# Reshaping a nanobody against MESH1

The target is guanosine-3',5'-bis(diphosphate) 3'-pyrophosphohydrolase MESH1: MGSEVAQVLEAADFAARKHRWQRRKDPEETPYINHPIGVARILTREAGITDIVVLQAALLHDTVEDTNTTLDEVELHFGAQVRHLVEEVTDDKTLPKLERKRLQVEQAPNSSLGAKLVKLADKLYNLRDLNRSTPKGWSEHRVQEYFQWAAQVVRGLQGTNQQLEEALKKLFEDRGLTL

Our starting binder is a nanobody: QVQLQESGGGLVAAGGSLRLSCAASGNDFEDYAMGWYRQAPGKERELVASIISPVNINYADSVKGRFTISRDNAKNTVYLAMASLKPEDTAVYYCAAADIDTEYGRRPPKPPKIYWGQGTQVTVSS

Backbone model:
Amino acid sequence: MGSEVAQVLEAADFAARKHRWQRRKDPEETPYINHPIGVARILTREAGITDIVVLQAALLHDTVEDTNTTLDEVELHFGAQVRHLVEEVTDDKTLPKLERKRLQVEQAPNSSLGAKLVKLADKLYNLRDLNRSTPKGWSEHRVQEYFQWAAQVVRGLQGTNQQLEEALKKLFEDRGLTL
Amino acid sequence: QVQLQESGGGLVAAGGSLRLSCAASGNDFEDYAMGWYRQAPGKERELVASIISPVNINYADSVKGRFTISRDNAKNTVYLAMASLKPEDTAVYYCAAADIDTEYGRRPPKPPKIYWGQGTQVTVSS
Repeated sequence: MGSEVAQVLEAADFAARKHRWQRRKDPEETPYINHPIGVARILTREAGITDIVVLQAALLHDTVEDTNTTLDEVELHFGAQVRHLVEEVTDDKTLPKLERKRLQVEQAPNSSLGAKLVKLADKLYNLRDLNRSTPKGWSEHRVQEYFQWAAQVVRGLQGTNQQLEEALKKLFEDRGLTL
Repeated sequence: QVQLQESGGGLVAAGGSLRLSCAASGNDFEDYAMGWYRQAPGKERELVASIISPVNINYADSVKGRFTISRDNAKNTVYLAMASLKPEDTAVYYCAAADIDTEYGRRPPKPPKIYWGQGTQVTVSS
């Protein structure tokens, strides 16, 4: 019991240190760490998820993709299960952006349950962020394109968590999209 | 910046016990996540156990309840106590260390590096 709290805090501290120089794209340049914390909070508060492997993966989900963190480093610190989930939710940055987005759509249905949960919470966080504040340099057309792509990804994640899926459905319907 | 030396391997009968030790040289042992990996012939190296602190420990499912990892920061040493050994535990066991980034608000973090020991053979006879 007490060790689970320490394990979650260890992942949060690790992510905070790895993301310490990074900012979100909103006009206020919110510290990047708010994103992985917010994704984990969606999982606990809205989806009822208490699995610490899933929560650690949510906290770490952008460390390999967006920092110099390696999967081997994640494994040594947090174990093989967390490493495997982070790997499932990490894009291959050697590929062009359009290819990475296409692969997220293709791979979504075959993701593990834990990876589907992290992906759903990640999309929910990002779509809510887009509704609150348009990123620097984005047009409304680009925002709508992002929602359209996210809907394609989420369709492949259905059947995973009713609460997350209902929240996402509402966001998509407000933009004229159906799952 | 850290050198790792394993010891304590050997031949043991199934059901027996062994205790591996890994001595670390270099500064700031407390700042490392430590772990044990193993590699059986023809297989990929796999994590057996890792430890940051007494409350941050991970085990492979195959060893839970049989193996115990611990560390003694005063002696710069990490241990793997292995009990109820099975023939499938036969492997070369490697000690590993990764620096825990402790910098706040400073220059970009150092590139991550994992340090490896030379390995110690564990053979469990039927």

The site is mostly helical. The binder's framework and CDR1 meet the target stretch E75 to G79, CDR2 extends to target S3 through E10, and CDR3 reaches target R17, R20 and the region from N68 to E73. Numbering is sequential along each chain, with no antibody scheme, and every swap is in the binder.

Nothing here is measured: all structures and binding effects are predictions.

## 1. N56→D + N58→K + D99→S + I114→T

Binder N56 rests against target Q7 and E10, N58 against target F78 and G79, and I114 against target D72. Binder D99 grazes target E73 and H77.

With these swaps, the binder appears to bind far less tightly. No reliable pose emerges, so we can only guess why: an aspartate near target E10 may be repelled.

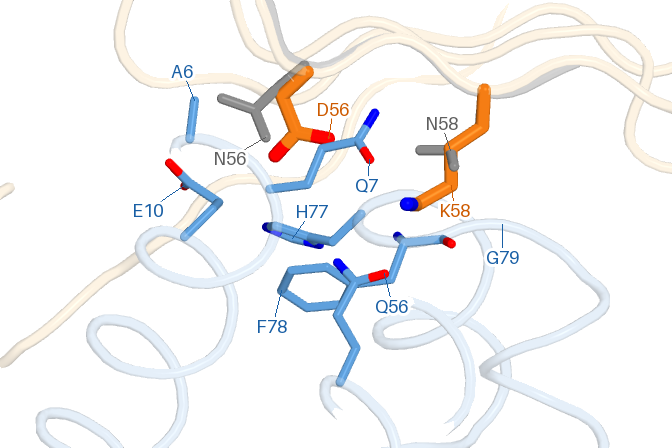
Binder N58→K + N56→D overlaid on the earlier pose near target Q7, E10 and F78, with old side chains gray, new ones orange and target residues blue. Only one of the repeated predictions is pictured each time, with dashes for its possible hydrogen bonds; the description keeps to bonds found in a majority of the models.

## 2. A96→S + Y104→Q + P111→L + P112→I

Binder Y104 hydrogen-bonds to target D13 and R17, and P112 lies against target N68 and E73. Binder A96 and P111 skim target L76 and N68, respectively.

The predicted outcome, against the running best, is a large loss. The mutant has no trustworthy pose. Removing a tyrosine and two prolines may unsettle CDR3.

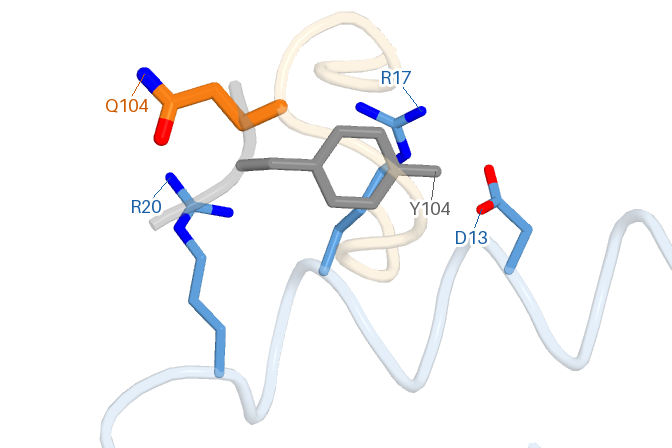
Binder Y104→Q overlaid on the earlier pose near target D13, R17 and R20.

## 3. P109→G

Binder P109, in CDR3, only brushes target R20, W21 and N68.

What this swap does to predicted binding is strengthen it, giving us a new running best. The glycine makes no lasting contact. Elsewhere, binder R106 settles against target W21, while D101 loses its backbone hydrogen bond to target R17. Added flexibility probably lets the loop sit differently.

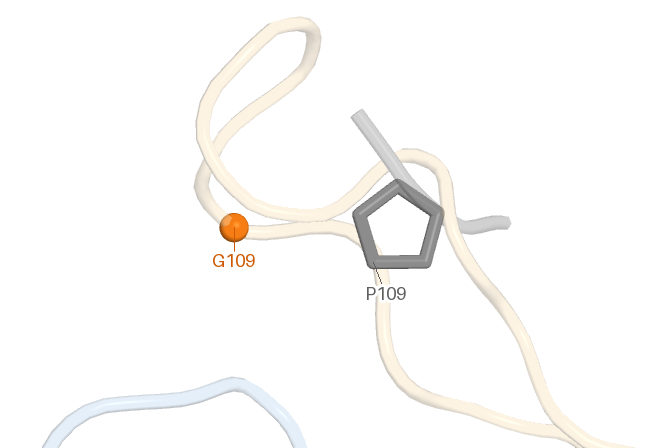
Binder P109→G, with the old binder overlaid on the new pose and no target residue close enough to draw.

## 4. A33→V + I52→L + V55→L + N56→L

Binder A33 touches target H77, and I52 touches target E10 and H77. Binder V55 meets target A6, and N56 meets target Q7.

This mutant versus the running best: stronger in the model, so all four swaps carry forward. Binder V33 now covers target L76 as well as H77, while L52 keeps only target E10. Binder L55 adds target S3, including a backbone hydrogen bond, and L56 spans target A6, Q7 and E10. Binder N58 gains a hydrogen bond to target H77's backbone. Broader nonpolar coverage plausibly helps, though no swap is isolated.

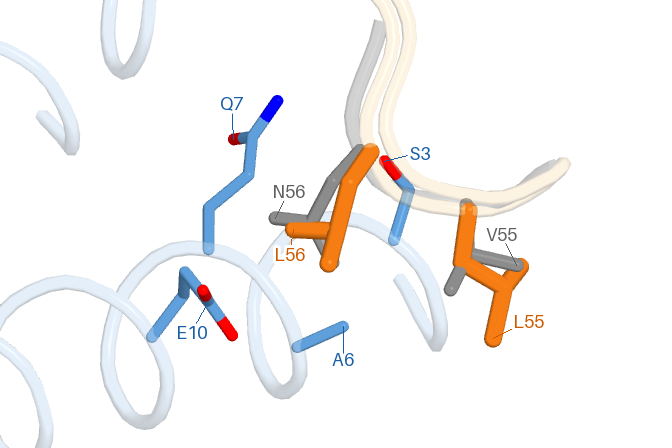
Binder N56→L + V55→L beside target S3, A6, Q7 and E10.

## 5. A98→V

Binder A98 sits just within reach of target L76 and H77.

According to the prediction, this mutant binds about as well as the running best, which stays. Valine presses against target L76, but binder I100 loses target F14 and R17. The changes may cancel.

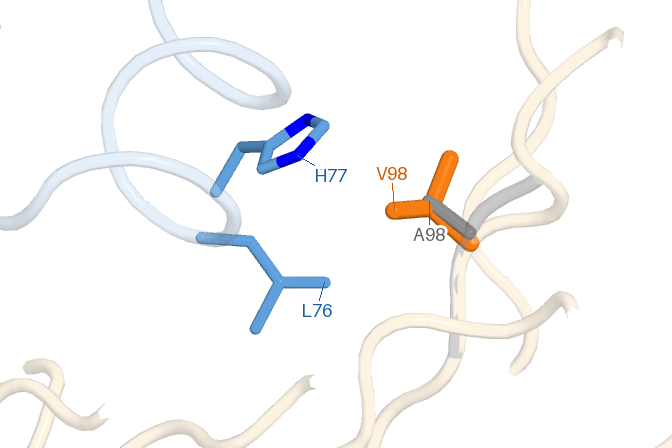
Binder A98→V beside target L76 and H77.

## 6. M34→P + Y104→V + R106→A + P112→N

Binder M34 grazes target L76, Y104 and R106 now only graze target R20, and P112 rests on target E73.

With these swaps, the binder appears to bind much less tightly. Binder N112 adds hydrogen bonds to target N68 and E73, but L55 loses target A6 and I100 loses target F14 and R17. Proline at 34 may distort the strand beside binder V33.

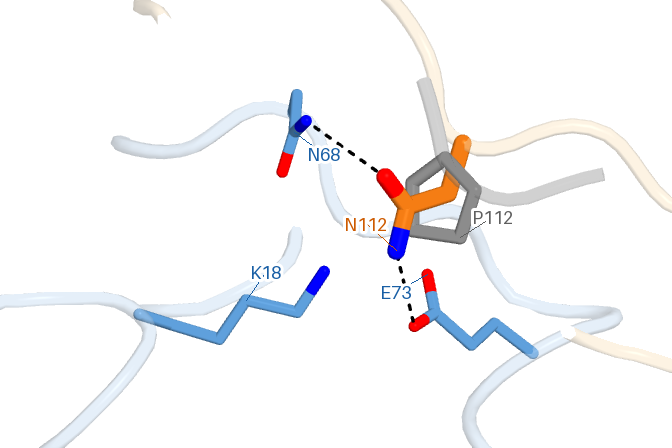
Binder P112→N beside target K18, N68 and E73.

## 7. V33→T + L56→Y + Y104→Q + G109→Q

Binder V33 covers target L76 and H77, and L56 covers target A6, Q7 and E10. Binder Y104 brushes target R20, while G109 has no steady partner.

The computed outcome, against the running best, is a heavy loss. Binder T33 hydrogen-bonds to target H77, and Y56 trades target A6 for F78. Binder L55 loses target A6 and its bond to target S3, and Y37 loses its bond to target E75. The bulky tyrosine may push CDR2 out of place.

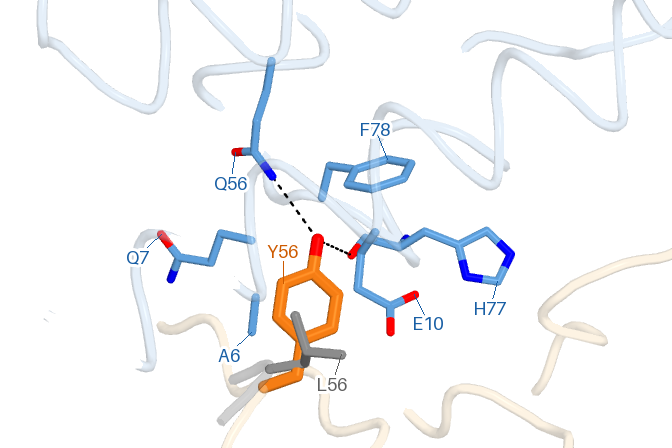
Binder L56→Y beside target A6, Q7, E10 and F78.

## 8. M34→I + G35→N + Y104→Q + R107→M

All four contacts are faint: binder M34 and G35 with target L76, Y104 with target R20, and R107 with target W21.

What these swaps do to predicted binding is weaken it sharply. No dependable pose remains. Perhaps position 35 has no room for a side chain.

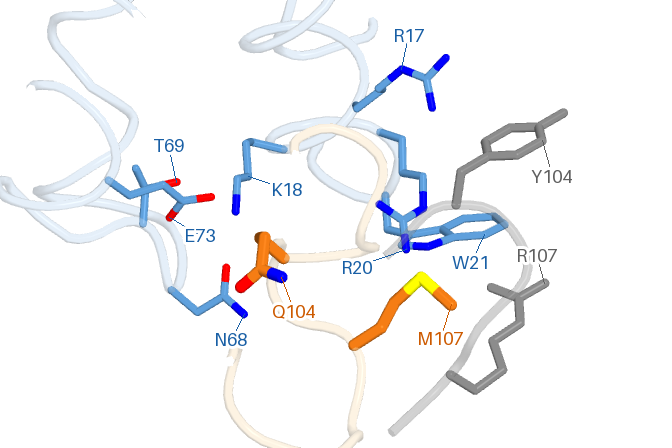
Binder Y104→Q + R107→M overlaid on the earlier pose near target R17, R20 and W21.

## 9. I100→E + D101→Y + E103→S + K110→L

Binder I100 lies against target F14, R17 and H77, and K110's backbone hydrogen-bonds to target N68. Binder E103 skims target R20 and N68, while D101 has no lasting contact.

This mutant versus the running best: weaker, as modelled. Binder E100 forms a salt bridge with target R17 but sits near the acidic target E10 and D13, and L110 loses the backbone bond. Repulsion and lost packing probably outweigh the bridge.

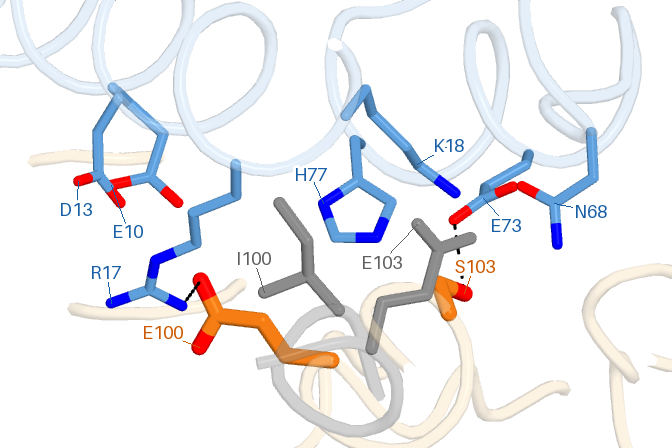
Binder I100→E + E103→S near target E10, D13, R17 and H77.

## 10. G35→Q + A98→F + I100→L + R106→L

Binder G35 and A98 brush target L76, with A98 also near target H77. Binder I100 contacts target F14, R17 and H77, and R106 grazes target R20.

According to the prediction, this mutant binds far worse than the running best. It finds no convincing pose. Larger side chains at 35 and 98 could crowd target L76.

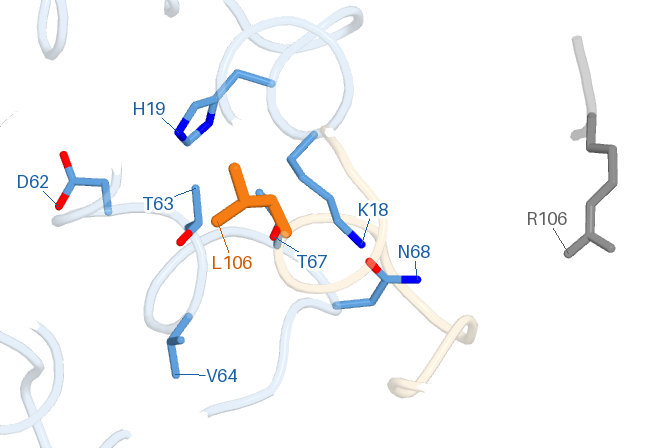
Binder R106→L overlaid on the earlier pose near target K18, H19 and N68.

## 11. L55→D + D99→L + I100→V + P112→A

Binder L55 holds target S3 and A6, I100 meets target F14, R17 and H77, and P112 meets target E73. Binder D99 has no steady partner.

With these swaps, the binder appears to bind far less tightly. Binder D55 only skims the target helix and V100 only skims target H77, while A112 keeps target E73. Putting a charge against nonpolar target A6 is a plausible cost.

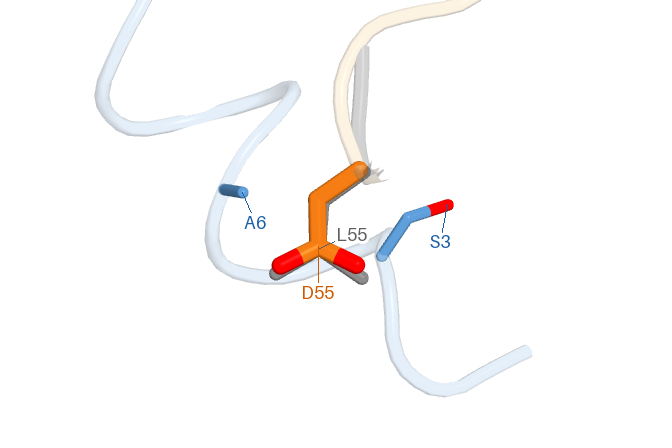
Binder L55→D beside target S3 and A6.

## 12. G35→Y + N58→S + D101→Q + R107→L

Binder N58 hydrogen-bonds to target H77's backbone and rests on target F78 and G79. Binder G35 and R107 graze target L76 and W21, respectively, and D101 makes no steady contact.

The predicted outcome, against the running best, is a large loss. Again there is no reliable pose. Crowding at 35 could explain it, as could shortening N58.

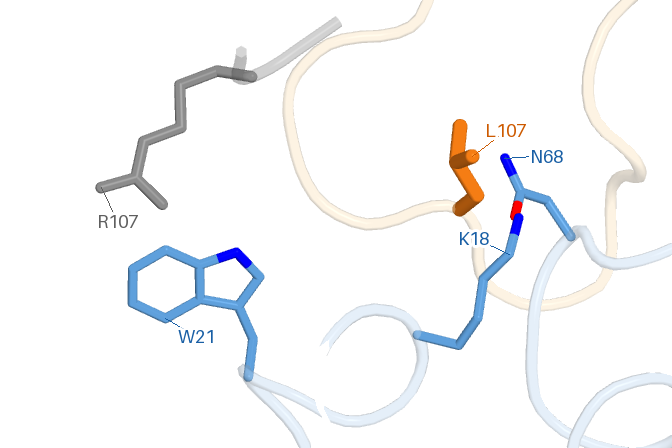
Binder R107→L overlaid on the earlier pose near target K18, W21 and N68.

## 13. V33→R

Binder V33, in CDR1, nestles against target L76 and H77.

What this single swap does to predicted binding is weaken it greatly. Arginine keeps both contacts and adds a hydrogen bond to target H77's backbone. Yet binder Y37 loses its bond to target E75, L55 loses target A6, and I100 loses target R17. The long, charged side chain seems to displace the surrounding interface.

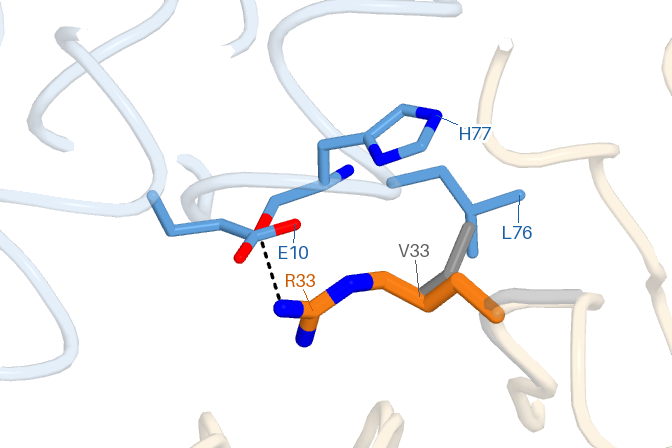
Binder V33→R beside target E10, L76 and H77.

## 14. A98→V + I100→V + K110→E + P112→A

Binder A98 brushes target L76 and H77, and I100 touches target F14, R17 and H77. Binder K110's backbone bonds to target N68, and P112 rests on target E73.

This mutant versus the running best: stronger by prediction, and it takes over. Binder V98 presses on target L76, V100 keeps only target H77, and positions 110 and 112 keep their contacts. Since A98→V alone made little difference, the gain appears to need other swaps, but the contacts don't explain it.

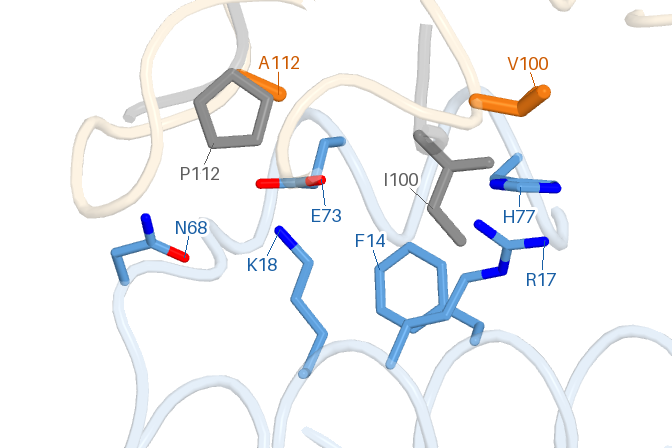
Binder I100→V + P112→A near target F14, R17, E73 and H77.

## 15. L55→P + N58→L + Y104→Q + I114→V

Binder L55 contacts target A6, and N58 engages target H77, F78 and G79. Binder Y104 skims target R17 and R20, and I114 lies against target D72.

According to the prediction, this mutant binds much worse than the running best. Binder P55 makes a backbone bond to target S3 but loses A6. Binder L58 keeps only target F78, and L47 loses target G79. Leucine cannot supply asparagine's side-chain hydrogen bond, which may matter.

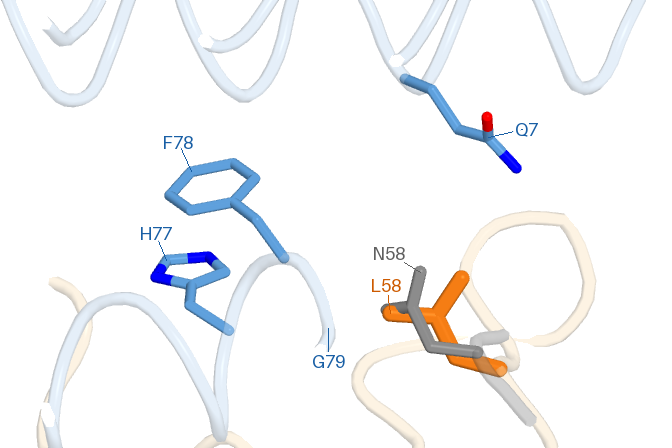
Binder N58→L beside target H77, F78 and G79.

## 16. T102→D + E103→D + G105→Y + E110→R

Binder E103 now forms a salt bridge with target R20, and E110's backbone bonds to target N68. Binder T102 and G105 have no lasting contacts.

With these swaps, the binder appears to bind about as tightly, so the running best stays. Binder D103 trades the bridge for a backbone bond to target R20. Binder R110 keeps its backbone bond despite the reversed charge, suggesting that charge matters little there.

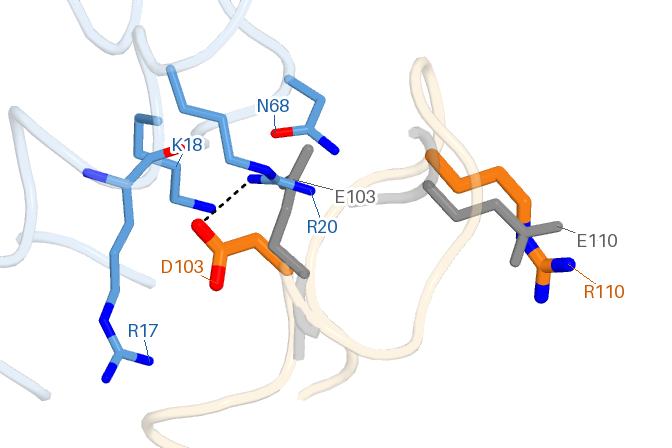
Binder E103→D + E110→R near target R20 and N68.

## 17. M34→I + D99→L + T102→D + P108→S

Binder M34 grazes target L76, and the other three have no steady partners.

The computed outcome, against the running best, is a wash, and nothing carries forward. Binder D102 adds a backbone bond to target R17. These positions probably lie too far from the core contacts to add much.

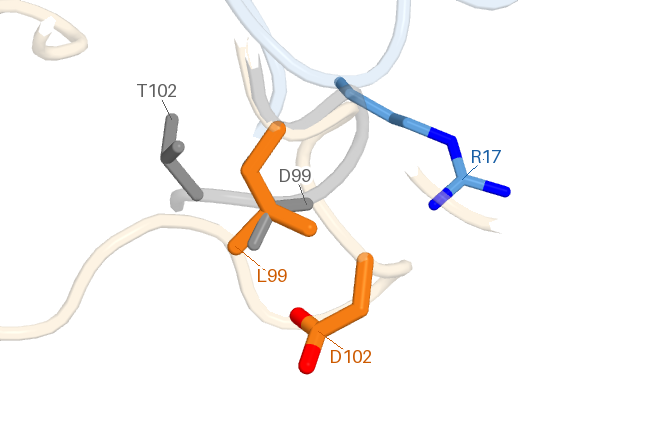
Binder T102→D + D99→L near target R17, with the old binder overlaid on the new pose.

## 18. S50→Y + E103→S + Y104→W + P111→Q

Binder S50 touches target L76 and hydrogen-bonds to its backbone, while E103 pairs with target R20. Binder Y104 brushes target R17 and R20, and P111 brushes target N68 and T70.

What these swaps do to predicted binding is weaken it severely. No credible pose survives. Tyrosine may be too large for serine's place beside target L76.

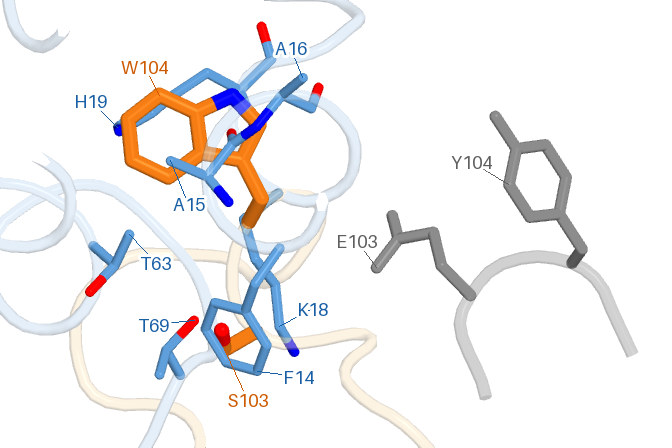
Binder Y104→W + E103→S overlaid on the earlier pose near target F14, K18 and H19.

## The design and its target

The overall best is mutant 14, which also inherits the swaps of mutants 3 and 4. It has a confidently modelled interface and is predicted to bind far better than the start.

Its sequence is: QVQLQESGGGLVAAGGSLRLSCAASGNDFEDYVMGWYRQAPGKERELVASILSPLLINYADSVKGRFTISRDNAKNTVYLAMASLKPEDTAVYYCAAVDVDTEYGRRPGEPAKIYWGQGTQVTVSS

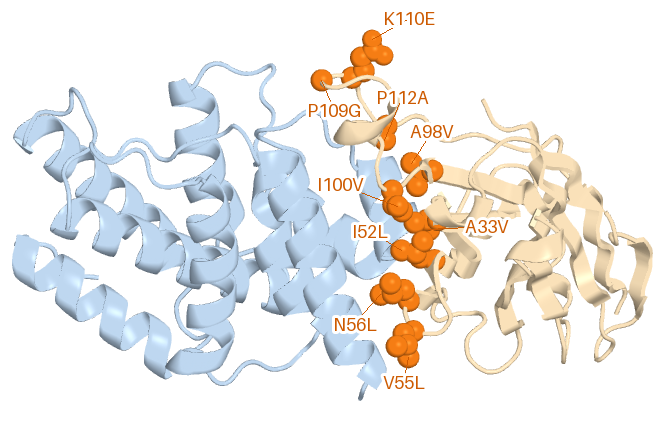
The final complex, with the target pale blue, the binder pale orange and side chains changed from the start as orange spheres.

The predictions favor compact nonpolar side chains around target L76 and H77, here valines at binder 33, 98 and 100. They favor leucines at binder 55 and 56 along target A6, Q7 and E10, and a flexible glycine at binder 109.

The best design also keeps hydrogen bonds from binder Y37 to target E75, and from binder S50 and N58 to the backbone of target L76 and H77. Binder L47 covers target E75 and G79. At the edge, binder E103 pairs with target R20, the backbone at 110 holds target N68, and A112 and I114 meet target E73 and D72.

The clearest thing to avoid is arginine at binder 33. On evidence from combined swaps only, the predictions also disfavor bulk at binder 35, 50 and 98, acids at 55, 56 and 100, and replacing N58 or Y104, although Y104's final contacts are faint. An extra hydrogen bond does not appear to be worth disturbing the fit around target L76 and H77.